Mutating a Nanobody Against Hfq

The target was the bacterial RNA-binding protein Hfq.

Target sequence: MAAVNIQDNVLQYLKSEREIIKIFLMKGFQIQGTVIDFDTFVILLESEGKKQLIYKHAISTIQLPDNFNLTA

Starting nanobody, numbered sequentially along the chain: QVQLVESGGGLVRTGGSLRLSCAASGSISSPNFRKWYRQAPGLQREWIATIFSERLVRYASSVEGRFTGSRENEETVYLYLNNLEPEDTAVYYCEVLDPETDEYYWGQGTQVTVSS

The two are predicted to dock like this:
């Protein structure tokens, strides 16, 4: 059975839509920007005109845009 | 090569409900999120929902609370249309990204017609 990978689906969607998202890093820092690209280990984010390479292991939470819901 | 077939459309009265299906065949790999769009004659297509997993869905504000998307597996997704209004009349399309080419594909669509 082919897997449904929630992380890849959400990240690719956010990249394609150029949504502004908020990422909370482990030590309580946060950064806001748009996903430019990603791979297994990193997310490339554009924030305030600067590009930042964020290692996924440093991420606590990615705050999704509005209207994401769970179906019953 | 992915092929998409939408089905489940039909004629219903205002306030009615339908379940649309989108079946994909062929090689399906990540990313494999599925989008639903609709297009009425003479209008631009309108995004309705994006289905990320069996339960995680993002909706357009125009349909939130009335439409529900779900995913059965990697091949098949559904769109439940409730409390339908004449303005929901359109051809409904399912769309998938081909990760090799970064191009989106959609099928032939399924007609939904809501009478007053």
């Amino acid at each position: 059975m082919a897997a449904v990978n929630i992380q890849d689906n959400v990240l690719q969607y956010l990249k394609s839509e150029r949504e502004i998202i908020k990422i909370f890093l482990m030590k309580g820092f946060q950064i806001q920007g748009t996903v430019i690209d990603f791979d297994t280990f990193v997310i490339l984010l554009e924030s305030e005109g600067k590009k930042q390479l964020i290692y996924k292991h440093a991420i606590s939470t990615i705050q999704l845009p509005d209207n994401f819901n769970l179906t019953a | 090569q992915v092929q998409l077939v939408e089905s489940g459309g039909g004629l219903v009265r205002t306030g009615g409900s339908l379940r649309l299906s989108c079946a994909a065949s062929g090689s399906i790999s990540s990313p494999n999120f599925r989008k639903w769009y609709r297009q009425a004659p003479g209008l631009q297509r309108e995004w309705i929902a994006t289905i990320f997993s069996e339960r995680l869905v993002r909706y357009a504000s125009s349909v939130e609370g009335r439409f529900t998307g779900s995913r059965e597996n990697e091949e098949t997704v559904y769109l439940y249309l409730n409390n339908l209004e004449p303005e929901d009349t359109a051809v409904y399309y399912c769309e998938v990204l081909d990760p090799e080419t970064d191009e989106y594909y959609w099928g032939q669509g399924t007609q939904v017609t809501v009478s007053s």

All structures were modeled, and the binding outcomes were predicted from them rather than measured.

The first design changed the binder's asparagine 32 to serine, arginine 55 to serine and arginine 58 to valine. Asn32 had hydrogen-bonded to target Ala3 and Asn9, and Arg55 to target Thr71. Arg58 had formed a salt bridge with target Glu19, hydrogen-bonded to Tyr13 and Asp66, and lain against Pro65, Asn67 and Phe68. The complex was predicted to bind far less tightly than the starting design, which remained the baseline. No reliable pose emerged, possibly because a short valine could not replace arginine's polar network.

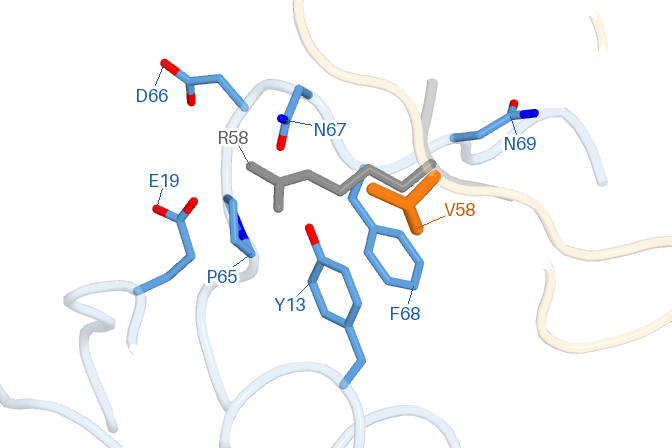
Arginine 58 to valine, with the old side chain gray, the new one orange, and target residues including Tyr13, Glu19 and Phe68 blue. These views use one predicted model apiece and draw its polar contacts as dashes; only those that persist from model to model count as bonds in the text.

The second design changed asparagine 32 to proline, phenylalanine 52 to tyrosine and leucine 97 to glutamine. Phe52 had nestled among target Asn9, Val10, Tyr13 and Phe68, while Leu97 touched target Gln12. Predicted binding deteriorated sharply, and the binder could not be placed with confidence. Proline cannot donate hydrogen bonds, and tyrosine's hydroxyl may have suited the largely nonpolar pocket poorly.

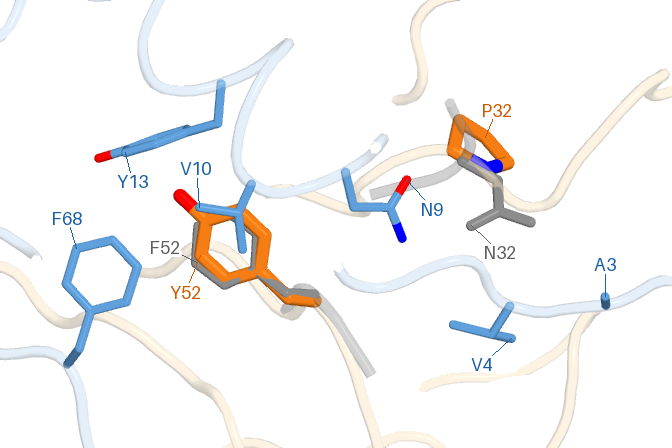
Phenylalanine 52 to tyrosine and asparagine 32 to proline, overlaid on the baseline pose near target Asn9, Tyr13 and Phe68.

The next design combined glutamate 54 to serine, arginine 58 to valine and leucine 97 to arginine. Glu54 had only grazed target Thr71. Under these mutations, computed affinity moved steeply downward. The pose was uncertain, but losing the binder's Arg58 was again a plausible cause.

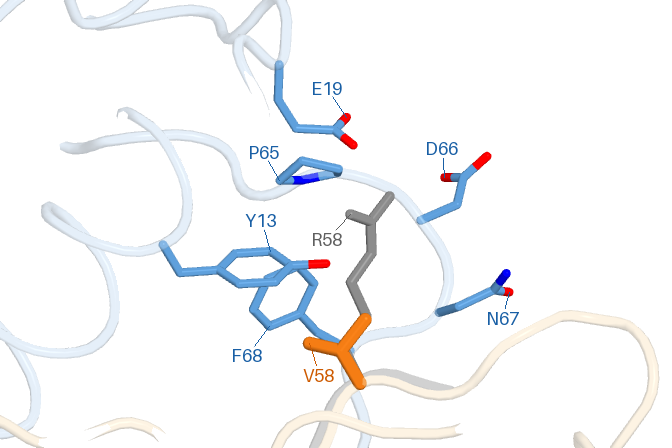
Arginine 58 to valine, overlaid on the baseline pose near target Tyr13 and Glu19.

Phenylalanine 52 to tryptophan, arginine 55 to lysine and leucine 97 to serine altered contacts with target Tyr13, Thr71 and Gln12, respectively. The set amounted to a large predicted downgrade, with no dependable pose. Tryptophan may have been too bulky for phenylalanine's pocket.

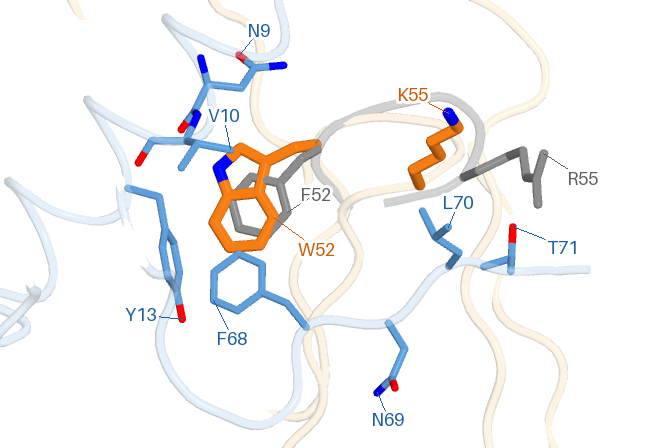
Phenylalanine 52 to tryptophan and arginine 55 to lysine, overlaid on the baseline pose near target Tyr13, Phe68 and Thr71.

Valine 57 to leucine was paired with leucine 97 to tyrosine. Val57 had bonded backbone to backbone with target Asn69, and Leu97 had touched target Gln12. The substitutions greatly reduced predicted affinity. No trustworthy contacts were available to explain why.

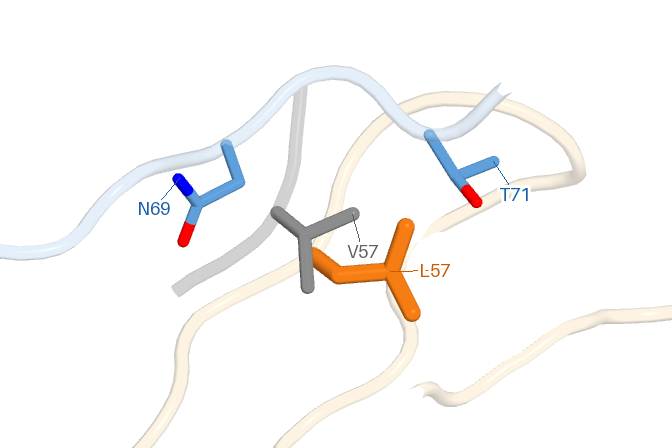
Valine 57 to leucine beside target Asn69 and Thr71.

Another design changed phenylalanine 33 to leucine, glutamate 54 to tyrosine and arginine 58 to isoleucine. Phe33 had covered Asn9, Gln12 and Tyr13 on the target helix. With these in place, the modeled binder appeared to underperform the baseline badly. Its placement was unresolved, perhaps because both an aromatic surface and a salt bridge had been removed.

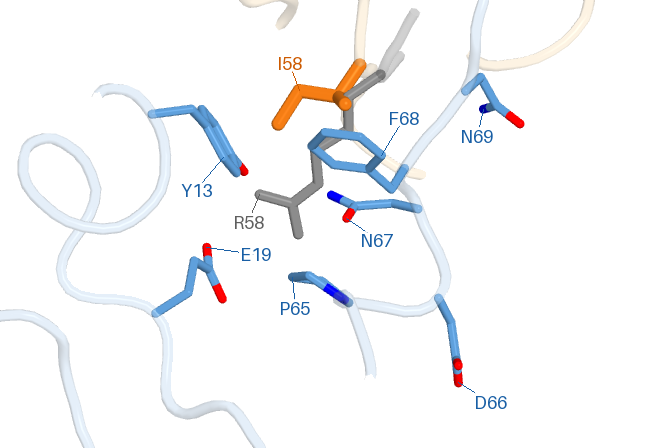
Arginine 58 to isoleucine near target Tyr13, Glu19 and Phe68.

Proline 31 to serine and valine 57 to phenylalanine replaced residues that had met target Gln12 and Asn69, respectively. The complex was predicted to bind much less tightly than the baseline and had no convincing pose. Serine may have loosened the first binding loop, CDR1, or the rigid phenyl ring may have fitted poorly.

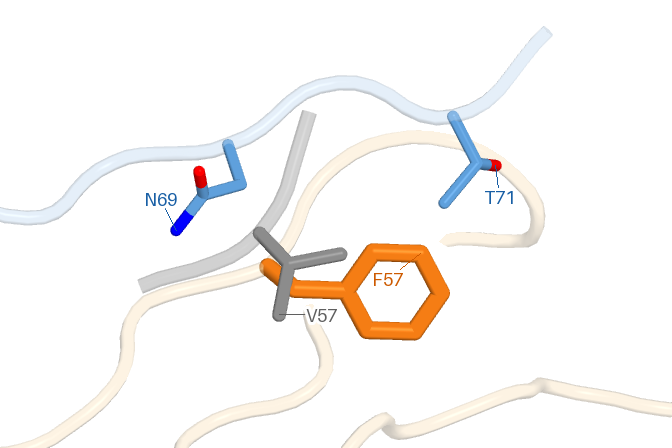
Valine 57 to phenylalanine beside target Asn69 and Thr71.

Asparagine 32 to threonine and leucine 56 to arginine came next. Asn32 had bonded to target Ala3 and Asn9, and Leu56 had rested against target Phe68. Computed binding deteriorated greatly, leaving the pose in doubt. Placing a charge at a hydrophobic contact was one likely cost.

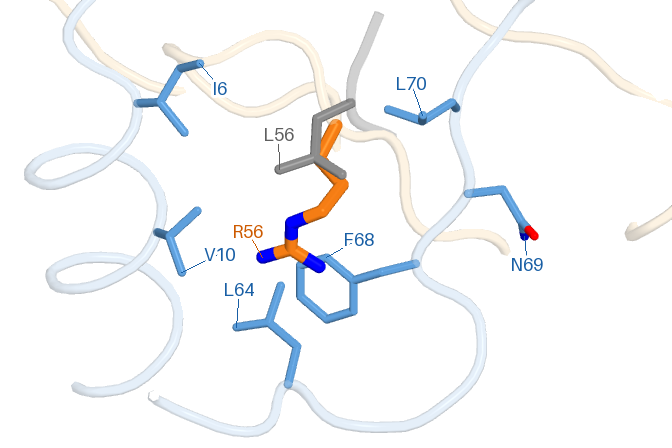
Leucine 56 to arginine, overlaid on the baseline pose near target Ile6, Val10 and Phe68.

Asparagine 32 to histidine and arginine 58 to threonine changed the binder's partners for target Asn9 and Glu19. Under this pair, predicted affinity fell far, and the starting design was still the baseline. No pose was secure, and probably neither replacement could reproduce the original hydrogen-bond geometry.

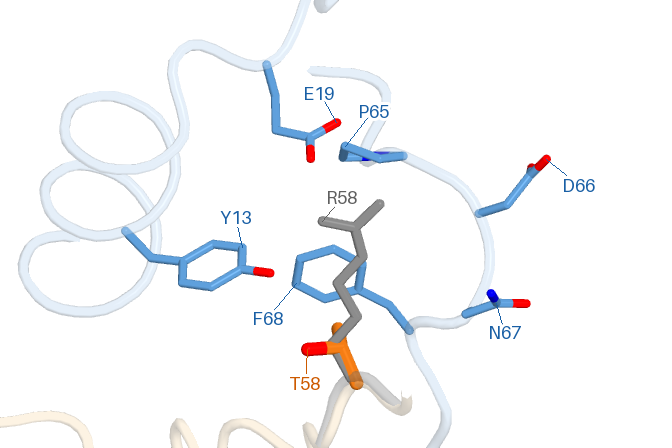
Arginine 58 to threonine, overlaid on the baseline pose near target Tyr13 and Glu19.

Phenylalanine 33 to tyrosine was combined with arginine 55 to serine. Phe33 had lain on the target helix, and Arg55 had bonded to the backbone of target Thr71. The pair was a predicted upgrade and became the baseline. Tyr33 kept phenylalanine's contacts, and Ser55 kept the backbone-to-backbone bond, suggesting that arginine's side chain was dispensable there. Binder Ile28 gained contacts with target Met1 and Ala2, and binder Pro31 with target Asp8. CDR1 may have seated better, though neither mutation could be credited alone.

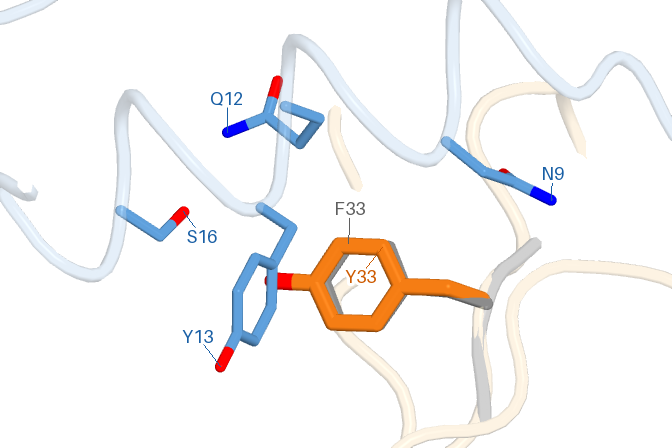
Phenylalanine 33 to tyrosine beside target Asn9, Gln12, Tyr13 and Ser16.

The following design changed isoleucine 28 to threonine, valine 57 to leucine and tyrosine 59 to histidine. Ile28 had touched target Met1 and Ala2, Val57 target Asn69 and Thr71, and Tyr59 target Asn67 and Asn69. The substitutions enhanced predicted affinity and were carried forward. Thr28 made no steady contact, but Leu57 lay against target Asn69, Leu70 and Thr71, and His59 added packing against target Asn67. The binder's framework also reached target Asn67 and Ala72. A closer fit along Hfq's C-terminal stretch probably outweighed contacts lost at its N terminus.

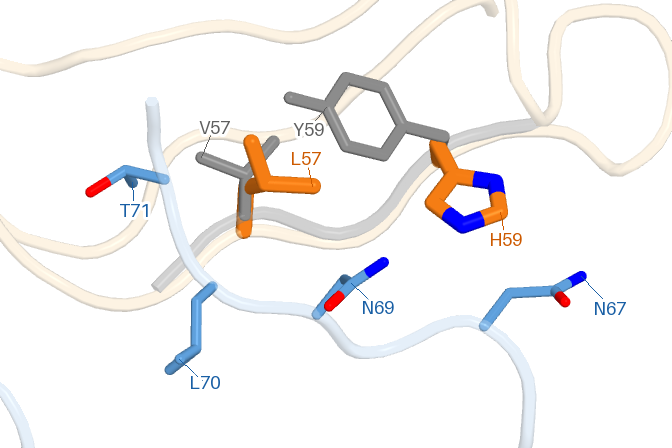
Valine 57 to leucine and tyrosine 59 to histidine along target Asn67, Asn69, Leu70 and Thr71.

Lysine 35 to histidine was tried with histidine 59 to arginine. Lys35 had touched target Tyr13 and formed a salt bridge with Glu17, while binder His59 lay against target Asn67 and Asn69. With both in place, the modeled binder appeared to fall far short of the baseline and lacked a credible pose. Histidine, shorter than lysine and mostly uncharged, probably could not sustain the salt bridge.

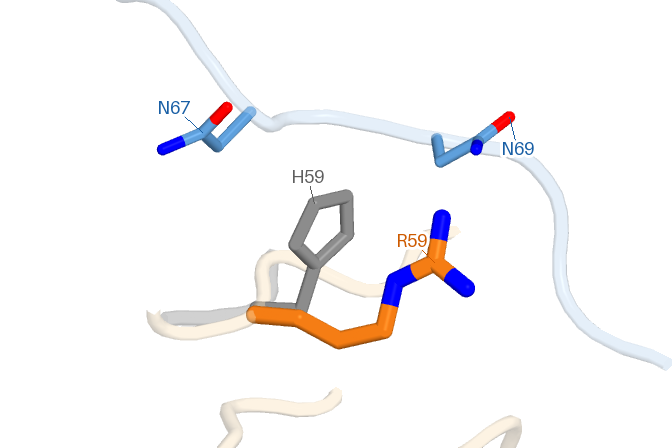
Histidine 59 to arginine, overlaid on the baseline pose near target Asn67 and Asn69.

Proline 31 to isoleucine, histidine 59 to threonine and proline 99 to glutamine followed. Pro31 had touched target Asp8, Asn9 and Gln12, His59 target Asn67 and Asn69, and Pro99 target Gln12. The complex was predicted to bind far less tightly than the baseline. Ile31 made no lasting contact, Thr59 traded its packing for a hydrogen bond to target Asn69, and Gln99 still touched target Gln12. The lost packing may have mattered more than the added bond.

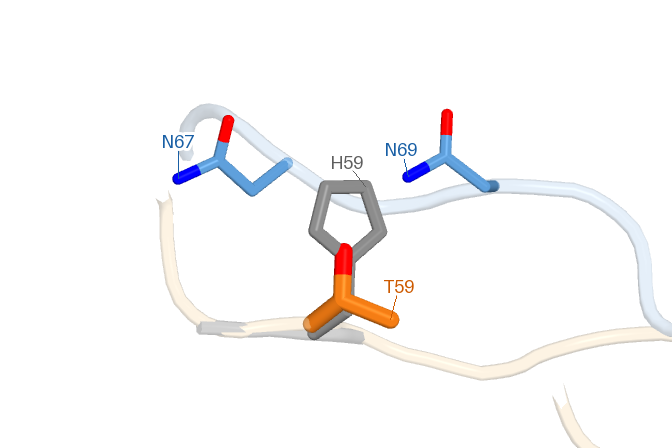
Histidine 59 to threonine beside target Asn67 and Asn69.

Proline 31 to isoleucine was then paired with arginine 58 to tyrosine, altering a contact with the target helix and the salt bridge to target Glu19. Predicted binding deteriorated severely, with no well-defined pose. An aromatic ring could offer packing but presumably could not make up for arginine's charge.

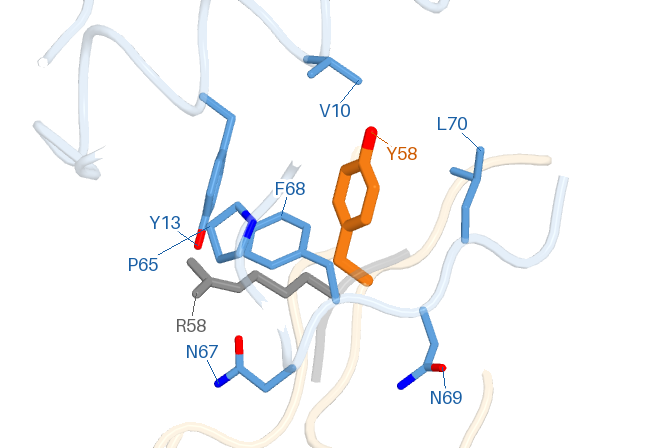
Arginine 58 to tyrosine near target Tyr13, Pro65 and Phe68.

Serine 30 to asparagine accompanied leucine 97 to tyrosine. Ser30 had only brushed target Asn5 and Asp8, and Leu97 had rested on target Gln12. Under these mutations, predicted affinity moved upward, giving a new baseline. Asn30 hydrogen-bonded to the backbone of target Ala3 and Asn5, Tyr97 stayed against target Gln12, and binder Thr28 and Glu75 reached target Met1. The longer amide plausibly helped hold Hfq's N-terminal loop.

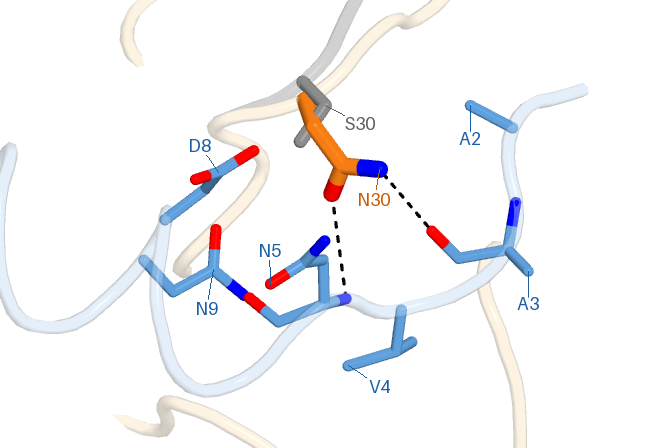
Serine 30 to asparagine near target Ala3, Asn5 and Asp8.

Threonine 50 to methionine was combined with serine 55 to alanine. Thr50 had touched target Tyr13, and Ser55 had shared a backbone bond with target Thr71. The result was a large predicted downgrade with an uncertain pose. Since alanine can make the same backbone bond, crowding by methionine seemed the likelier cause.

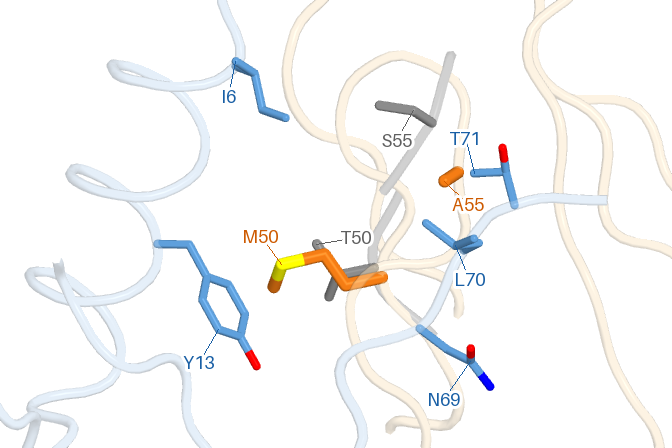
Serine 55 to alanine and threonine 50 to methionine, overlaid on the baseline pose near target Tyr13 and Thr71.

Asparagine 30 to leucine and tyrosine 97 to phenylalanine replaced the binder's partners for target Ala3, Asn5 and Gln12. The substitutions strongly reduced predicted affinity. Leu30 held no steady contact, Phe97 scarcely reached target Gln12, and binder Tyr33 lost its backbone bond to target Asn9. Removing the amide may have unsettled CDR1 as a whole.

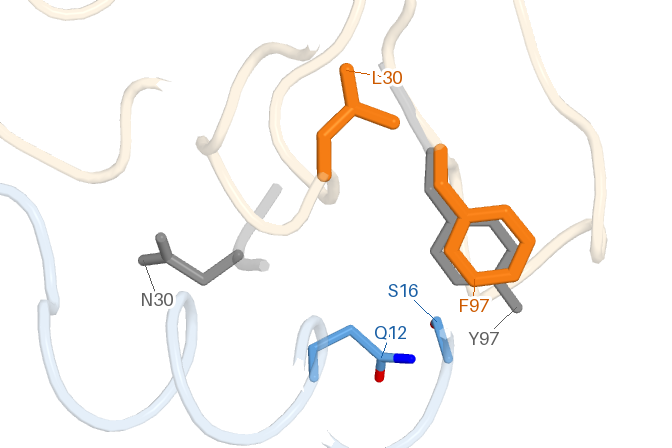
Asparagine 30 to leucine and tyrosine 97 to phenylalanine, with the baseline overlaid on the new pose near target Gln12 and Ser16.

Leucine 57 to isoleucine and histidine 59 to tyrosine altered the residues lying along target Asn67, Asn69 and Thr71. With these in place, the modeled binder appeared to underperform the baseline by a wide margin. Both backbone bonds survived, but Ile57 lost packing against target Asn69 and Tyr59 against target Asn67, which also lost its bond to binder Ser61. Side-chain shape therefore seemed to matter even where the backbones paired.

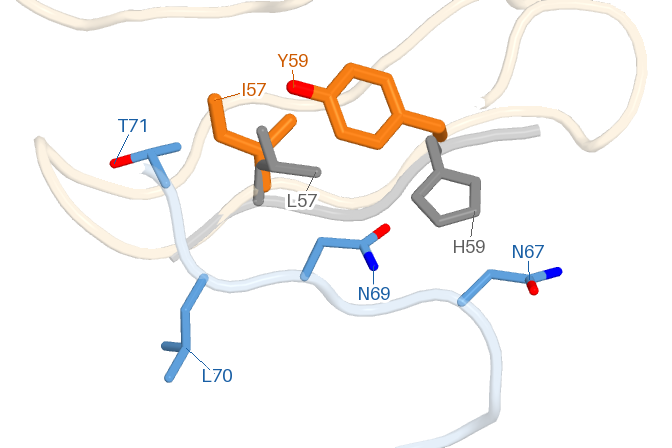
Leucine 57 to isoleucine and histidine 59 to tyrosine along target Asn67, Asn69, Leu70 and Thr71.

The best design carried Thr28, Asn30, Tyr33, Ser55, Leu57, His59 and Tyr97. It had a confidently modeled interface and was predicted to bind far better than the start.

Its sequence was: QVQLVESGGGLVRTGGSLRLSCAASGSTSNPNYRKWYRQAPGLQREWIATIFSESLLRHASSVEGRFTGSRENEETVYLYLNNLEPEDTAVYYCEVYDPETDEYYWGQGTQVTVSS

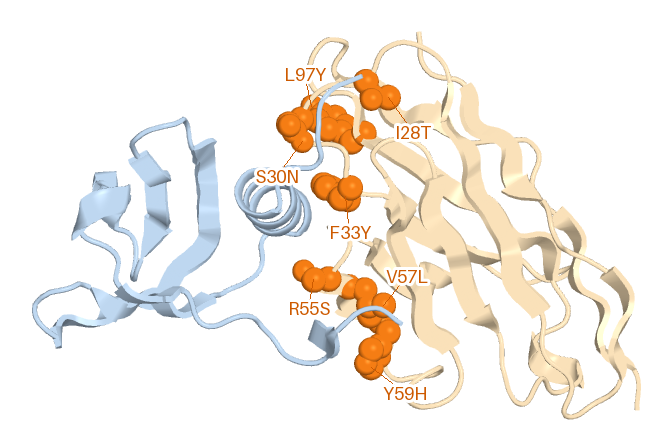
The whole final complex, with the target pale blue, the binder pale orange and the mutated side chains as orange spheres.

The predictions favored a binder that held both Hfq's helix and its C-terminal stretch. Against the helix, they favored aromatic residues at binder positions 33 and 52, a compact Thr50, Pro31 and Asn32 in CDR1, and Lys35 and Arg58 to pair with target Glu17 and Glu19. Along the C-terminal stretch, they favored backbone pairing through binder positions 55, 57 and 59, with leucines at 56 and 57 and histidine at 59. An amide at binder position 30 appeared to suit the target's N-terminal backbone.

The predictions disfavored every design that replaced the binder's Pro31, Asn32, Phe52 or Arg58, as well as those with added bulk at 50 or charge at 56, although no mutation was tested alone. Context also mattered: Leu57 and Tyr97 together sharply lowered predicted affinity in the starting binder, yet both belonged to the best one.